# Side-chain substitutions in a minibinder against endoribonuclease YbeY

The target was endoribonuclease YbeY.

Target sequence: MSVDVTNETQWVIDPKVFSDLGIWVLDQMRVSTQSDLTIMFVDPDPIAELHMRWMNLEGPTDVMSFPMDELRPGDGKTVMEGVLGDIVICPWVAAQQAAAAGHSTMQEMLLLTIHGILHLLGYDHVTPEQERQMFGLQRQLLLTFFALRHDANVQATLPAGTPDALALYDAAHGAGRDLDSK

Starting binder sequence: MSSYYDMYGELKRYFKVTLTNEEGKERAAFISTPGEEPNEAVMETMLEPIVKKYNLEGWKRELKEL

This is the structural model for those sequences.
């Protein structure tokens, strides 16, 4: 297994969902799934968490990427392999961001994971064209992942109040559904 | 109509935290935020497993916006 998931928090996080996502994204980006990637979930201890809440410190840091080999995506004829690095996600911060956006914490953490992987692979959004490419790719990867798991009866990955995968899929592909409808 | 996903990148800011030891060796982590500077307490919490994994205890931090 090239994708290692570590949960150092008290949040209930299914590590298989995140390792499956990581493997899926690597494959789609023409990066060998034998490449090394670590996804870590961390939260402050209860006392530090209380201090942050007292200071009204809402989620200014959502994902941290620590690259190693500076890999890049493969092309249609090559597959890259190496050590991507580490992605660190704070579920406490993700939950605050998800609440503000009207999304589930799980949905937010999946998006942050994809975002972190793309950054480890050298994507950025310095120009408007790079921005469209990166965020379009993020949305496509997330929606496709949900669609594949929906066919596999993966309701456990869609917490209550989360838009279903069909709604997200239709919105991304312009299927004529009302984007405000959930 | 703008959605959270469409505006996500427009609001993001990117930072580099450089960790340096007394011998001048450097390692870097890259941080994204939703439009604010990183909260120091959250940043240190997220750095902790990296610091432990790569033996970076005591290294100085320097934060710079990219």
């Amino acid at each position: 297994m090239s994708v290692d998931v570590t949960n150092e928090t008290q949040w209930v996080i299914d590590p298989k969902v995140f390792s499956d996502l990581g493997i899926w994204v690597l494959d789609q980006m023409r990066v060998s799934t034998q490449s090394d990637l670590t996804i870590m979930f961390v939260d402050p201890d209860p006392i530090a968490e209380l201090h942050m809440r007292w200071m009204n410190l809402e989620g200014p840091t959502d994902v941290m990427s620590f690259p190693m080999d500076e890999l890049r995506p493969g092309d249609g004829k090559t597959v890259m392999e190496g050590v991507l690095g580490d992605i660190v996600i704070c579920p406490w911060v993700a939950a605050q961001q998800a609440a503000a956006a009207g999304h589930s914490t799980m949905q937010e953490m999946l998006l942050l994971t994809i975002h972190g992987i793309l950054h480890l692979l050298g994507y950025d959004h310095v120009t408007p064209e790079q921005e469209r490419q990166m965020f379009g790719l993020q949305r496509q990867l997330l929606l496709t992942f949900f669609a594949l798991r929906h066919d596999a009866n993966v309701q456990a990955t869609l917490p209550a109040g989360t838009p279903d995968a069909l709604a997200l899929y239709d919105a991304a592909h312009g299927a004529g559904r009302d984007l405000d409808s959930k | 109509m703008s959605s959270y996903y469409d505006m996500y990148g427009e609001l993001k800011r990117y930072f580099k935290v450089t960790l340096t030891n007394e011998e001048g060796k450097e390692r870097a982590a890259f941080i994204s935020t939703p439009g604010e500077e990183p909260n120091e307490a959250v940043m240190e919490t997220m750095l902790e497993p990296i610091v432990k994994k790569y033996n970076l205890e005591g290294w100085k931090r320097e934060l710079k916006e990219l």

All structures here were computer models, and all binding outcomes were predictions drawn from them, not measurements.

## 1. Met1 to Arg, Glu10 to Gln, Ser32 to Asp

Together, these substitutions were predicted to improve binding, and the candidate became the running best. Asp32 kept its strand's backbone pairing with target Asp62 and Val63 and added hydrogen bonds to target His115, His119 and His125, plausible partners for a carboxylate. Gln10 settled against target Ala100 and Ala101, while position 1 still had no lasting contact. The binder also shifted, further blurring each substitution's contribution.

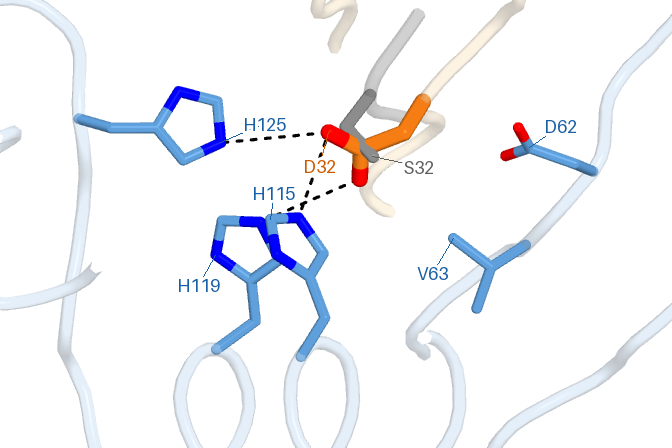
Ser32 to Asp beside target Asp62, Val63, His115, His119 and His125, with the old side chain gray, the new one orange and target residues blue. Here and below, any dashes link polar atoms that lie close in one sampled model; the discussion ignores those that don't recur across predictions.

## 2. Thr33 to Val, Glu36 to Leu

Predicted binding was reduced, and both substitutions were dropped. Strand residue 33 moved from target Pro60 to Gly59. In the binder's adjoining loop, Glu36 had hydrogen-bonded to the backbone of target Gly59, a bond that leucine's nonpolar side chain could not supply.

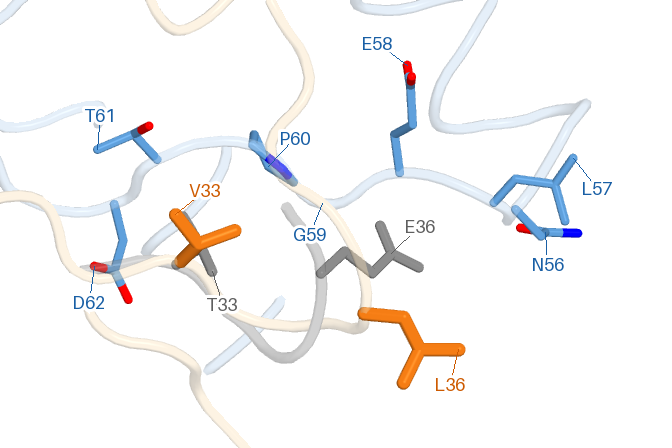
Thr33 to Val and Glu36 to Leu near target Gly59 and Pro60.

## 3. Phe30 to Tyr, Glu37 to Lys

This pair was computed to be favorable and was carried forward. Tyr30 preserved the backbone pairing with target Ser65 and the contact with Pro67, and Lys37 preserved the backbone bond to target Gly59. Binder Asn39 gained a hydrogen bond to target Glu58, while binder Asp32 lost those to target His119 and His125. The contacts offered no clear explanation.

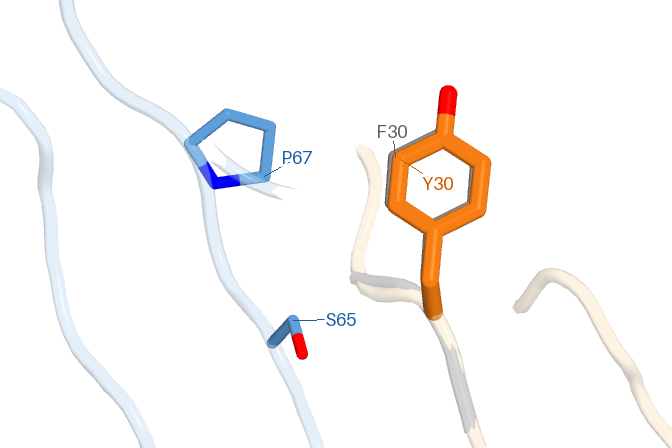
Phe30 to Tyr beside target Ser65 and Pro67.

## 4. Lys37 to Asn, Pro49 to Thr

The candidate was predicted to impair binding and was discarded. Asn37 lost the backbone bond to target Gly59, and binder Asn39 let go of target Glu58, suggesting a loosened loop. In the helix, Thr49 touched target Met40 as proline had.

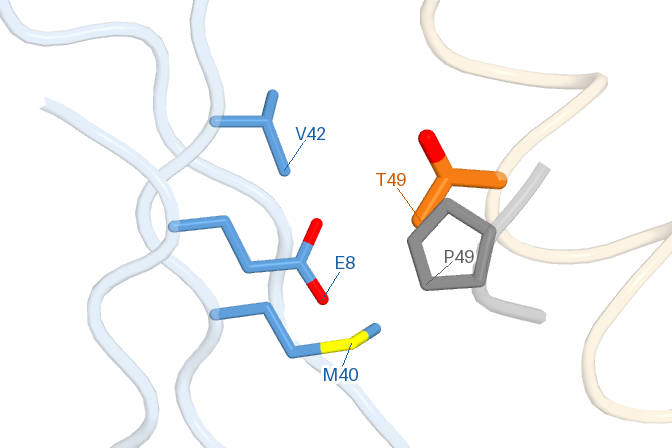
Pro49 to Thr near target Glu8, Met40 and Val42.

## 5. Asp6 to Phe, Leu47 to Arg

Predicted binding was sharply reduced, so the running best stood. Phe6 removed a negative charge near target Glu108 but found no partner. Helix residue Leu47 had rested against target Met64, whereas Arg47 made no stable contact, and the binder shifted. A charged side chain probably suited this hydrophobic spot poorly.

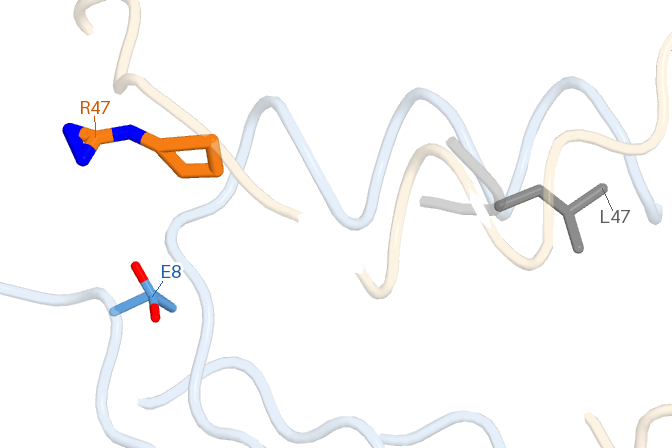
Leu47 to Arg near target Glu8, with the old binder superimposed on the new pose.

## 6. Ala41 to Leu, Leu47 to Asn

These substitutions were computed to be strongly unfavorable and were rejected. Leu41 only brushed target Asp45 and Pro46. Polar Asn47 scarcely reached target Met64, which also lost its contact with binder Ala29, so weaker hydrophobic packing was a plausible cause.

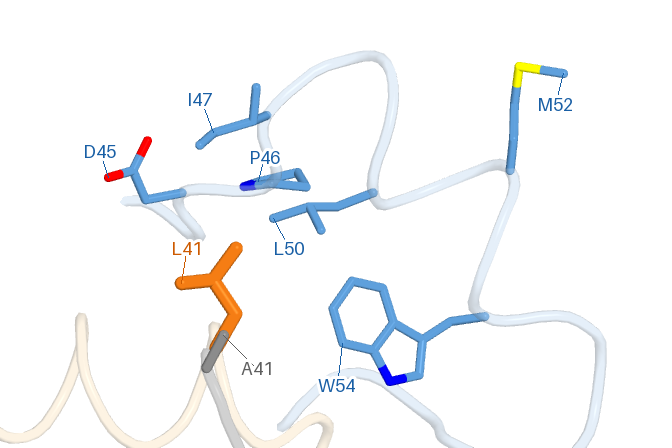
Ala41 to Leu near target Asp45 and Pro46.

## 7. Asp32 to Glu, Leu47 to Ala

Here predicted binding was greatly reduced, and neither substitution was kept. The longer Glu32 hydrogen-bonded to target His119 and His125 as well as His115. Ala47 still touched target Met64 and also met Phe66, but binder Ala29 left Met64. Leucine's bulk may therefore have mattered along with its hydrophobicity, although position 47 was never changed alone.

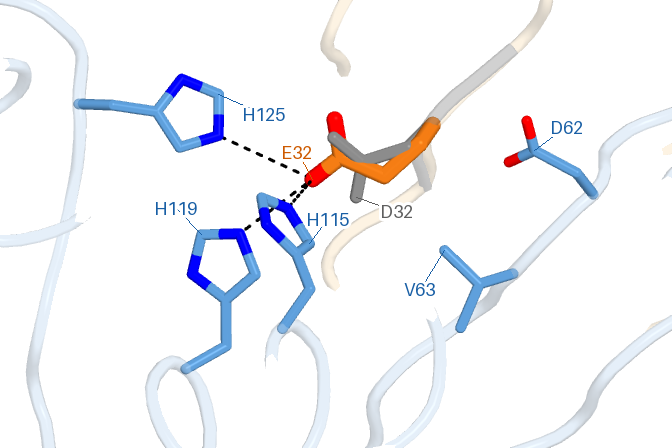
Asp32 to Glu beside target His115, His119 and His125.

## 8. Asp32 to Glu, Pro34 to Val

The combination was predicted to impair binding and was set aside. Glu32 again reached the target histidines but lost the backbone bond to target Asp62. Val34 formed backbone bonds with target Gly59 and Pro60 while giving up proline's contacts with target Val93 and Gln97. The rigid proline may have helped position the binder's loop.

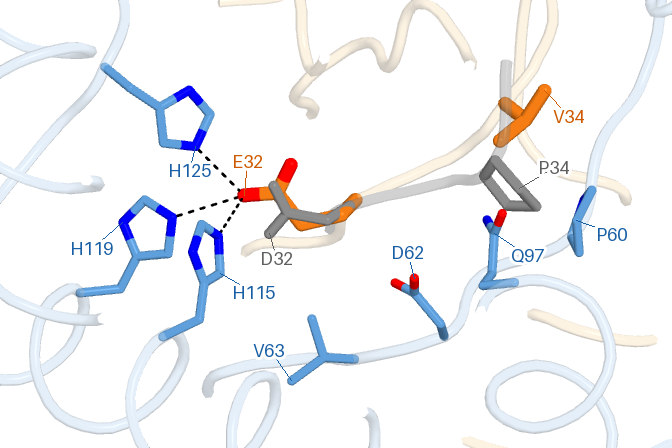
Asp32 to Glu and Pro34 to Val near target Pro60, Gln97 and His115.

## 9. Asp32 to Val, Thr33 to Glu, Asn39 to Asp

This trio was computed to be highly unfavorable and was not retained. Val32 touched target Leu112 but could not hydrogen-bond to His115, and Glu33 merely grazed the target loop. Asp39 lost asparagine's contacts with target Met52, Glu58 and Gly59. Both new carboxylates may have been repelled by target Glu58.

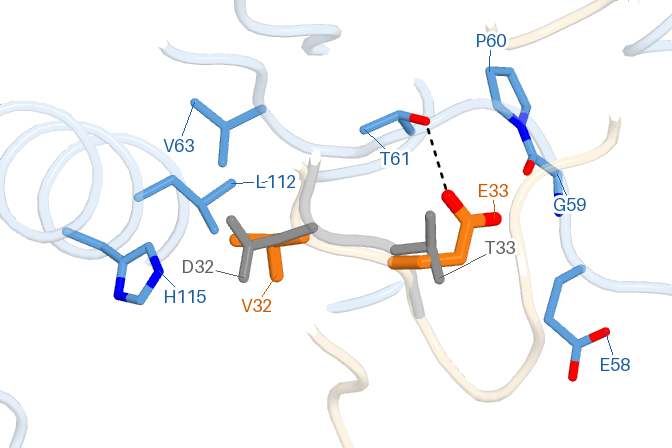
Asp32 to Val and Thr33 to Glu near target Glu58, Leu112 and His115.

## 10. Tyr14 to Ser, Ile31 to His, Pro34 to Arg

Predicted binding was reduced, leaving the running best in place. Strand residue Tyr14 had hydrogen-bonded to target His119 and Asp124 and lain against His125 and Val126, an area that serine hardly reached. His31 traded target Thr61 for a hydrogen bond to Asp62, and Arg34 bonded to target Gln97 but lost Val93. The binder shifted, and the new bonds apparently did not offset the losses.

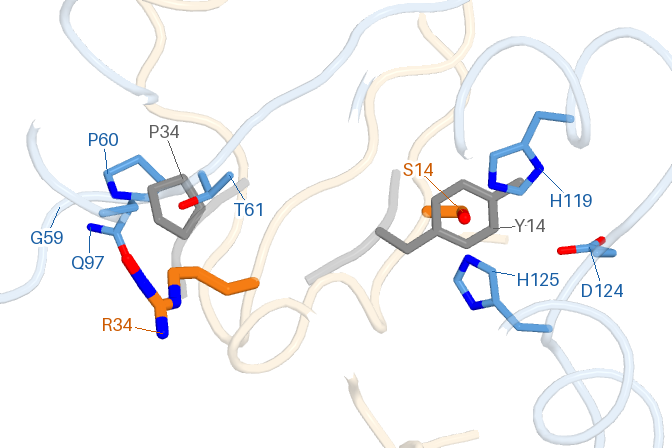
Pro34 to Arg and Tyr14 to Ser near target Gln97, His119 and Asp124.

## 11. Tyr4 to Trp, Gln10 to Ser

These strand substitutions were predicted to impair binding and were dropped. In a shifted pose, the larger Trp4 left target His125 and Phe135 for His103, Leu111, Leu142 and Leu166. Ser10 seemed too short to maintain glutamine's hydrogen bonds to target Gln97 or its contact with Ala101.

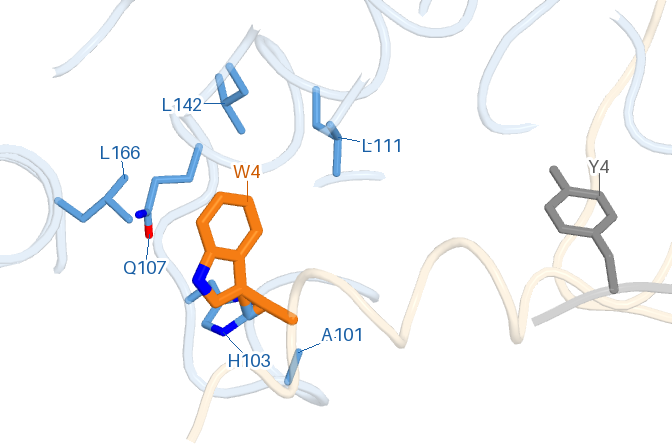
Tyr4 to Trp near target His103, Leu111, Leu142 and Leu166, with the old binder superimposed on the new pose.

## 12. Pro38 to Gln, Asn39 to Asp

The pair was computed to be unfavorable and was discarded. Gln38, like proline, only skimmed the target loop. Asp39 touched target His51 but lost Met52, Glu58 and Gly59, and binder Lys37 lost its bond to target Gly59. As in candidate 9, this suggested that a neutral amide suited position 39 better than an acid.

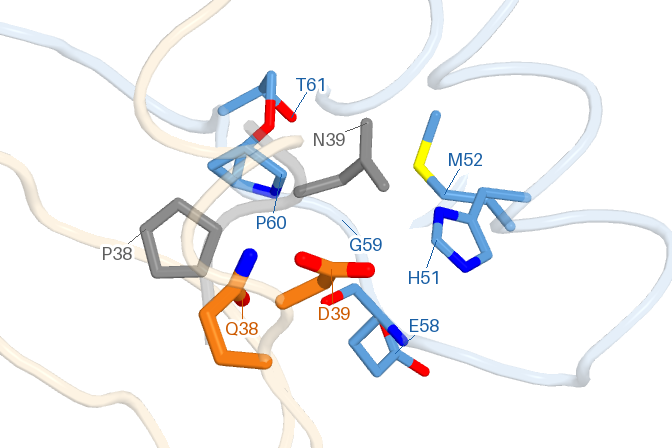
Asn39 to Asp and Pro38 to Gln near target His51, Glu58 and Gly59.

## 13. Tyr8 to Phe, Lys37 to Phe

With these loop substitutions, predicted binding was reduced, and the running best remained. Phe8 kept target His103 and Leu111 and exchanged Ala101 for Gln107, Glu108 and Leu166. Phe37 and binder Asn39 both lost their backbone bonds to target Gly59, again pointing to a loosened loop.

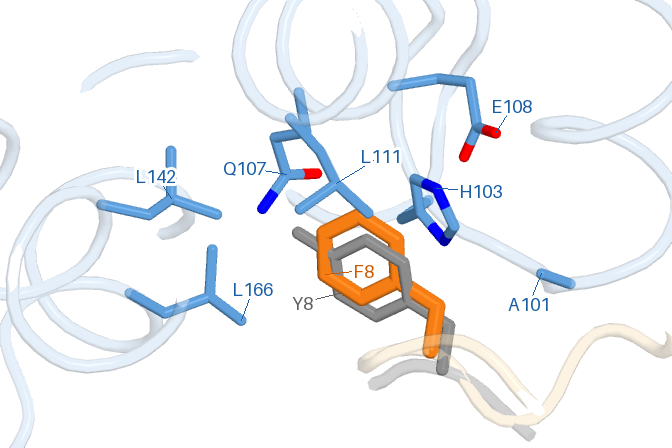
Tyr8 to Phe near target Ala101, His103 and Leu111.

## 14. Lys12 to Arg, Leu56 to Phe

This candidate was predicted to impair binding and was not adopted. Arg12 preserved the strand's salt bridge to target Asp62, and Phe56 lay against target Phe66 as leucine had. These similar contacts left the result unexplained.

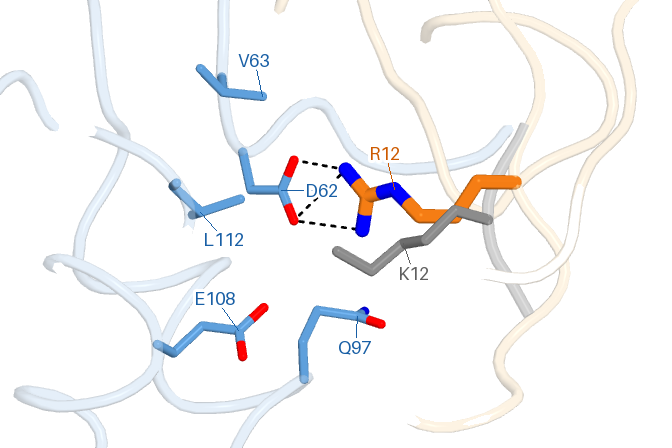
Lys12 to Arg near target Asp62 and Glu108.

## 15. Glu36 to Tyr, Ala41 to Gly

Predicted binding was essentially unchanged, so the running best was kept. Tyr36 gave up a salt bridge to target Arg53 but added Pro60 to its contacts with target Glu58 and Gly59, perhaps an even trade. Neither residue at position 41 engaged the target consistently.

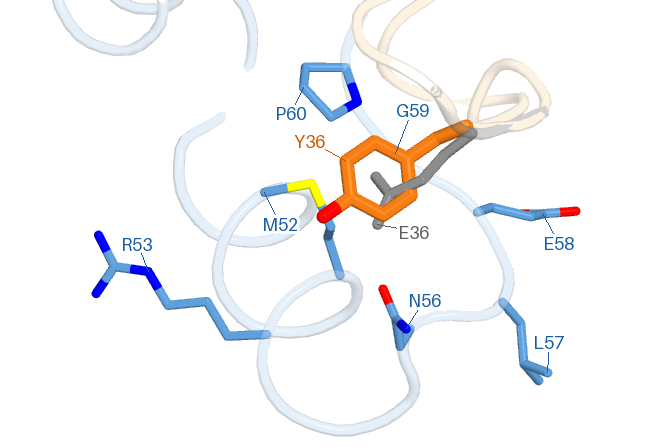
Glu36 to Tyr near target Arg53, Glu58, Gly59 and Pro60.

## 16. Ile31 to Val, Pro38 to Thr, Lys53 to Arg

The set was computed to be strongly unfavorable and was rejected. Val31 still touched target Thr61 and Met64, Thr38 remained peripheral, and helix residue Arg53 kept the bonds to target Thr38 and Asp86. Binder Asn39 lost target Glu58 and binder Gln10 lost a bond to target Gln97, but the contacts hardly explained so large a decline.

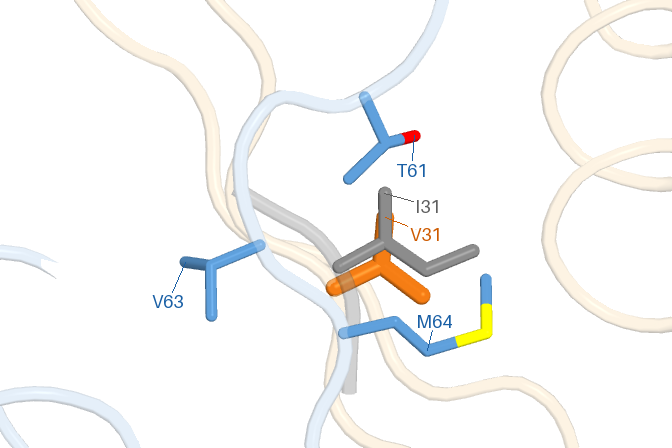
Ile31 to Val beside target Thr61, Val63 and Met64.

## 17. Tyr14 to Arg, Val42 to Ser

This pair was predicted to improve binding and gave a new running best. Arg14 touched less of the target than tyrosine had but, unlike the earlier serine, kept the hydrogen bond to target His119. In the helix, Ser42 stayed against target Pro44 and hydrogen-bonded to Glu49, which valine's side chain could not do. Binder Tyr4 also gained a bond to target His115. Either substitution could have driven the gain.

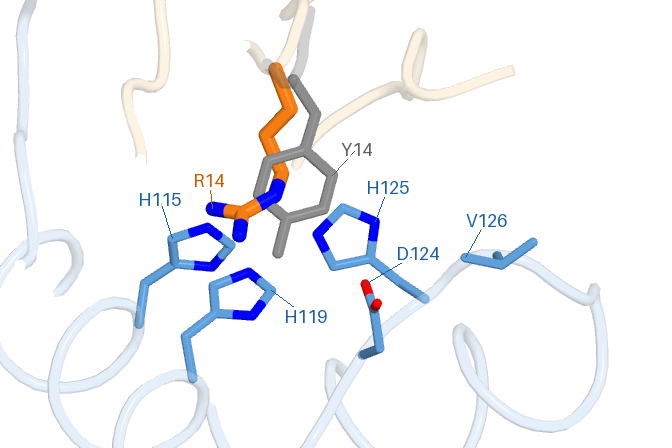
Tyr14 to Arg near target His119, Asp124, His125 and Val126.

## 18. Asp6 to Asn, Lys12 to Arg

Predicted binding was improved, and both substitutions were kept. Asn6 made no lasting contact but removed the negative charge near target Glu108. Arg12 retained the salt bridge to target Asp62 and lost lysine's bridge to Glu108. Since Arg12 had also appeared in an unfavorable candidate, relief of repulsion was the likelier explanation, though Phe6 had removed the same charge without rescuing the Arg47 candidate.

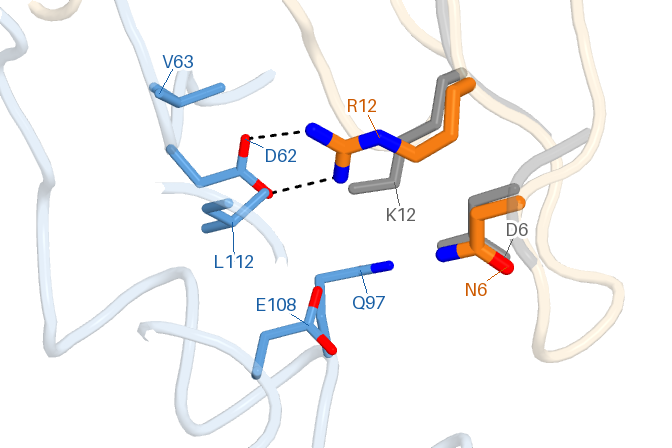
Lys12 to Arg and Asp6 to Asn near target Asp62 and Glu108.

## The resulting design

Candidate 18 was the overall best, combining the substitutions from candidates 1, 3, 17 and 18. Its predicted binding was greatly improved over the start, and its interface was modeled with confidence.

Final binder sequence: RSSYYNMYGQLRRRFKVTLTNEEGKERAAYIDTPGEKPNEASMETMLEPIVKKYNLEGWKRELKEL

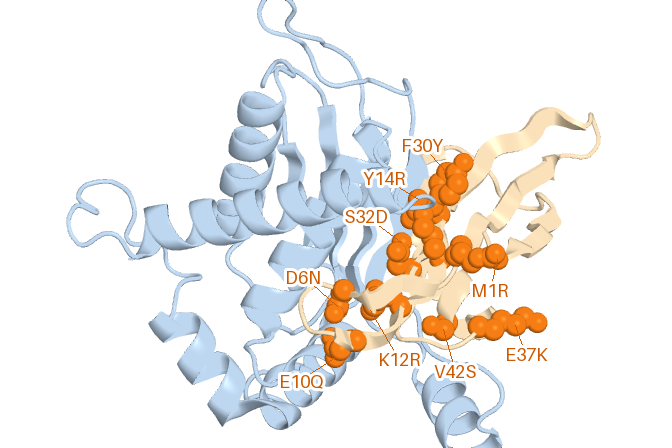
The final complex, with the target pale blue, the binder pale orange and side chains differing from the start as orange spheres.

## What the predictions favored

The favored binder paired Tyr30 and Asp32 with target Ser65 and Val63 through the backbone. It covered the hydrophobic patch around target Met64, Phe66 and Val88 with Ala29, Ile31, Met46, Leu47, Ile50, Tyr54 and Leu56, bordered by a salt bridge from Lys53 to target Asp86. Binder Met7 and Tyr8 covered target Leu111.

Near the target histidines, the predictions favored hydrogen-bonding side chains: Tyr4, Arg14 and Asp32. Extra bonds from position 32 to target His119 and His125 were a poor guide, since they recurred in many unfavorable candidates. The favored design also had a basic residue at 12 for target Asp62, a neutral amide at 6, Gln10 reaching target Gln97, a small polar residue at 42, and a loop with Pro34, Lys37 and Asn39 lying along target Glu58 to Pro60.

Because substitutions always came in groups, the warnings remained inferences. The predictions argued against charged, polar or small replacements for Leu47, an acid at 39, replacing Pro34, and loosening the backbone bonds to target Gly59.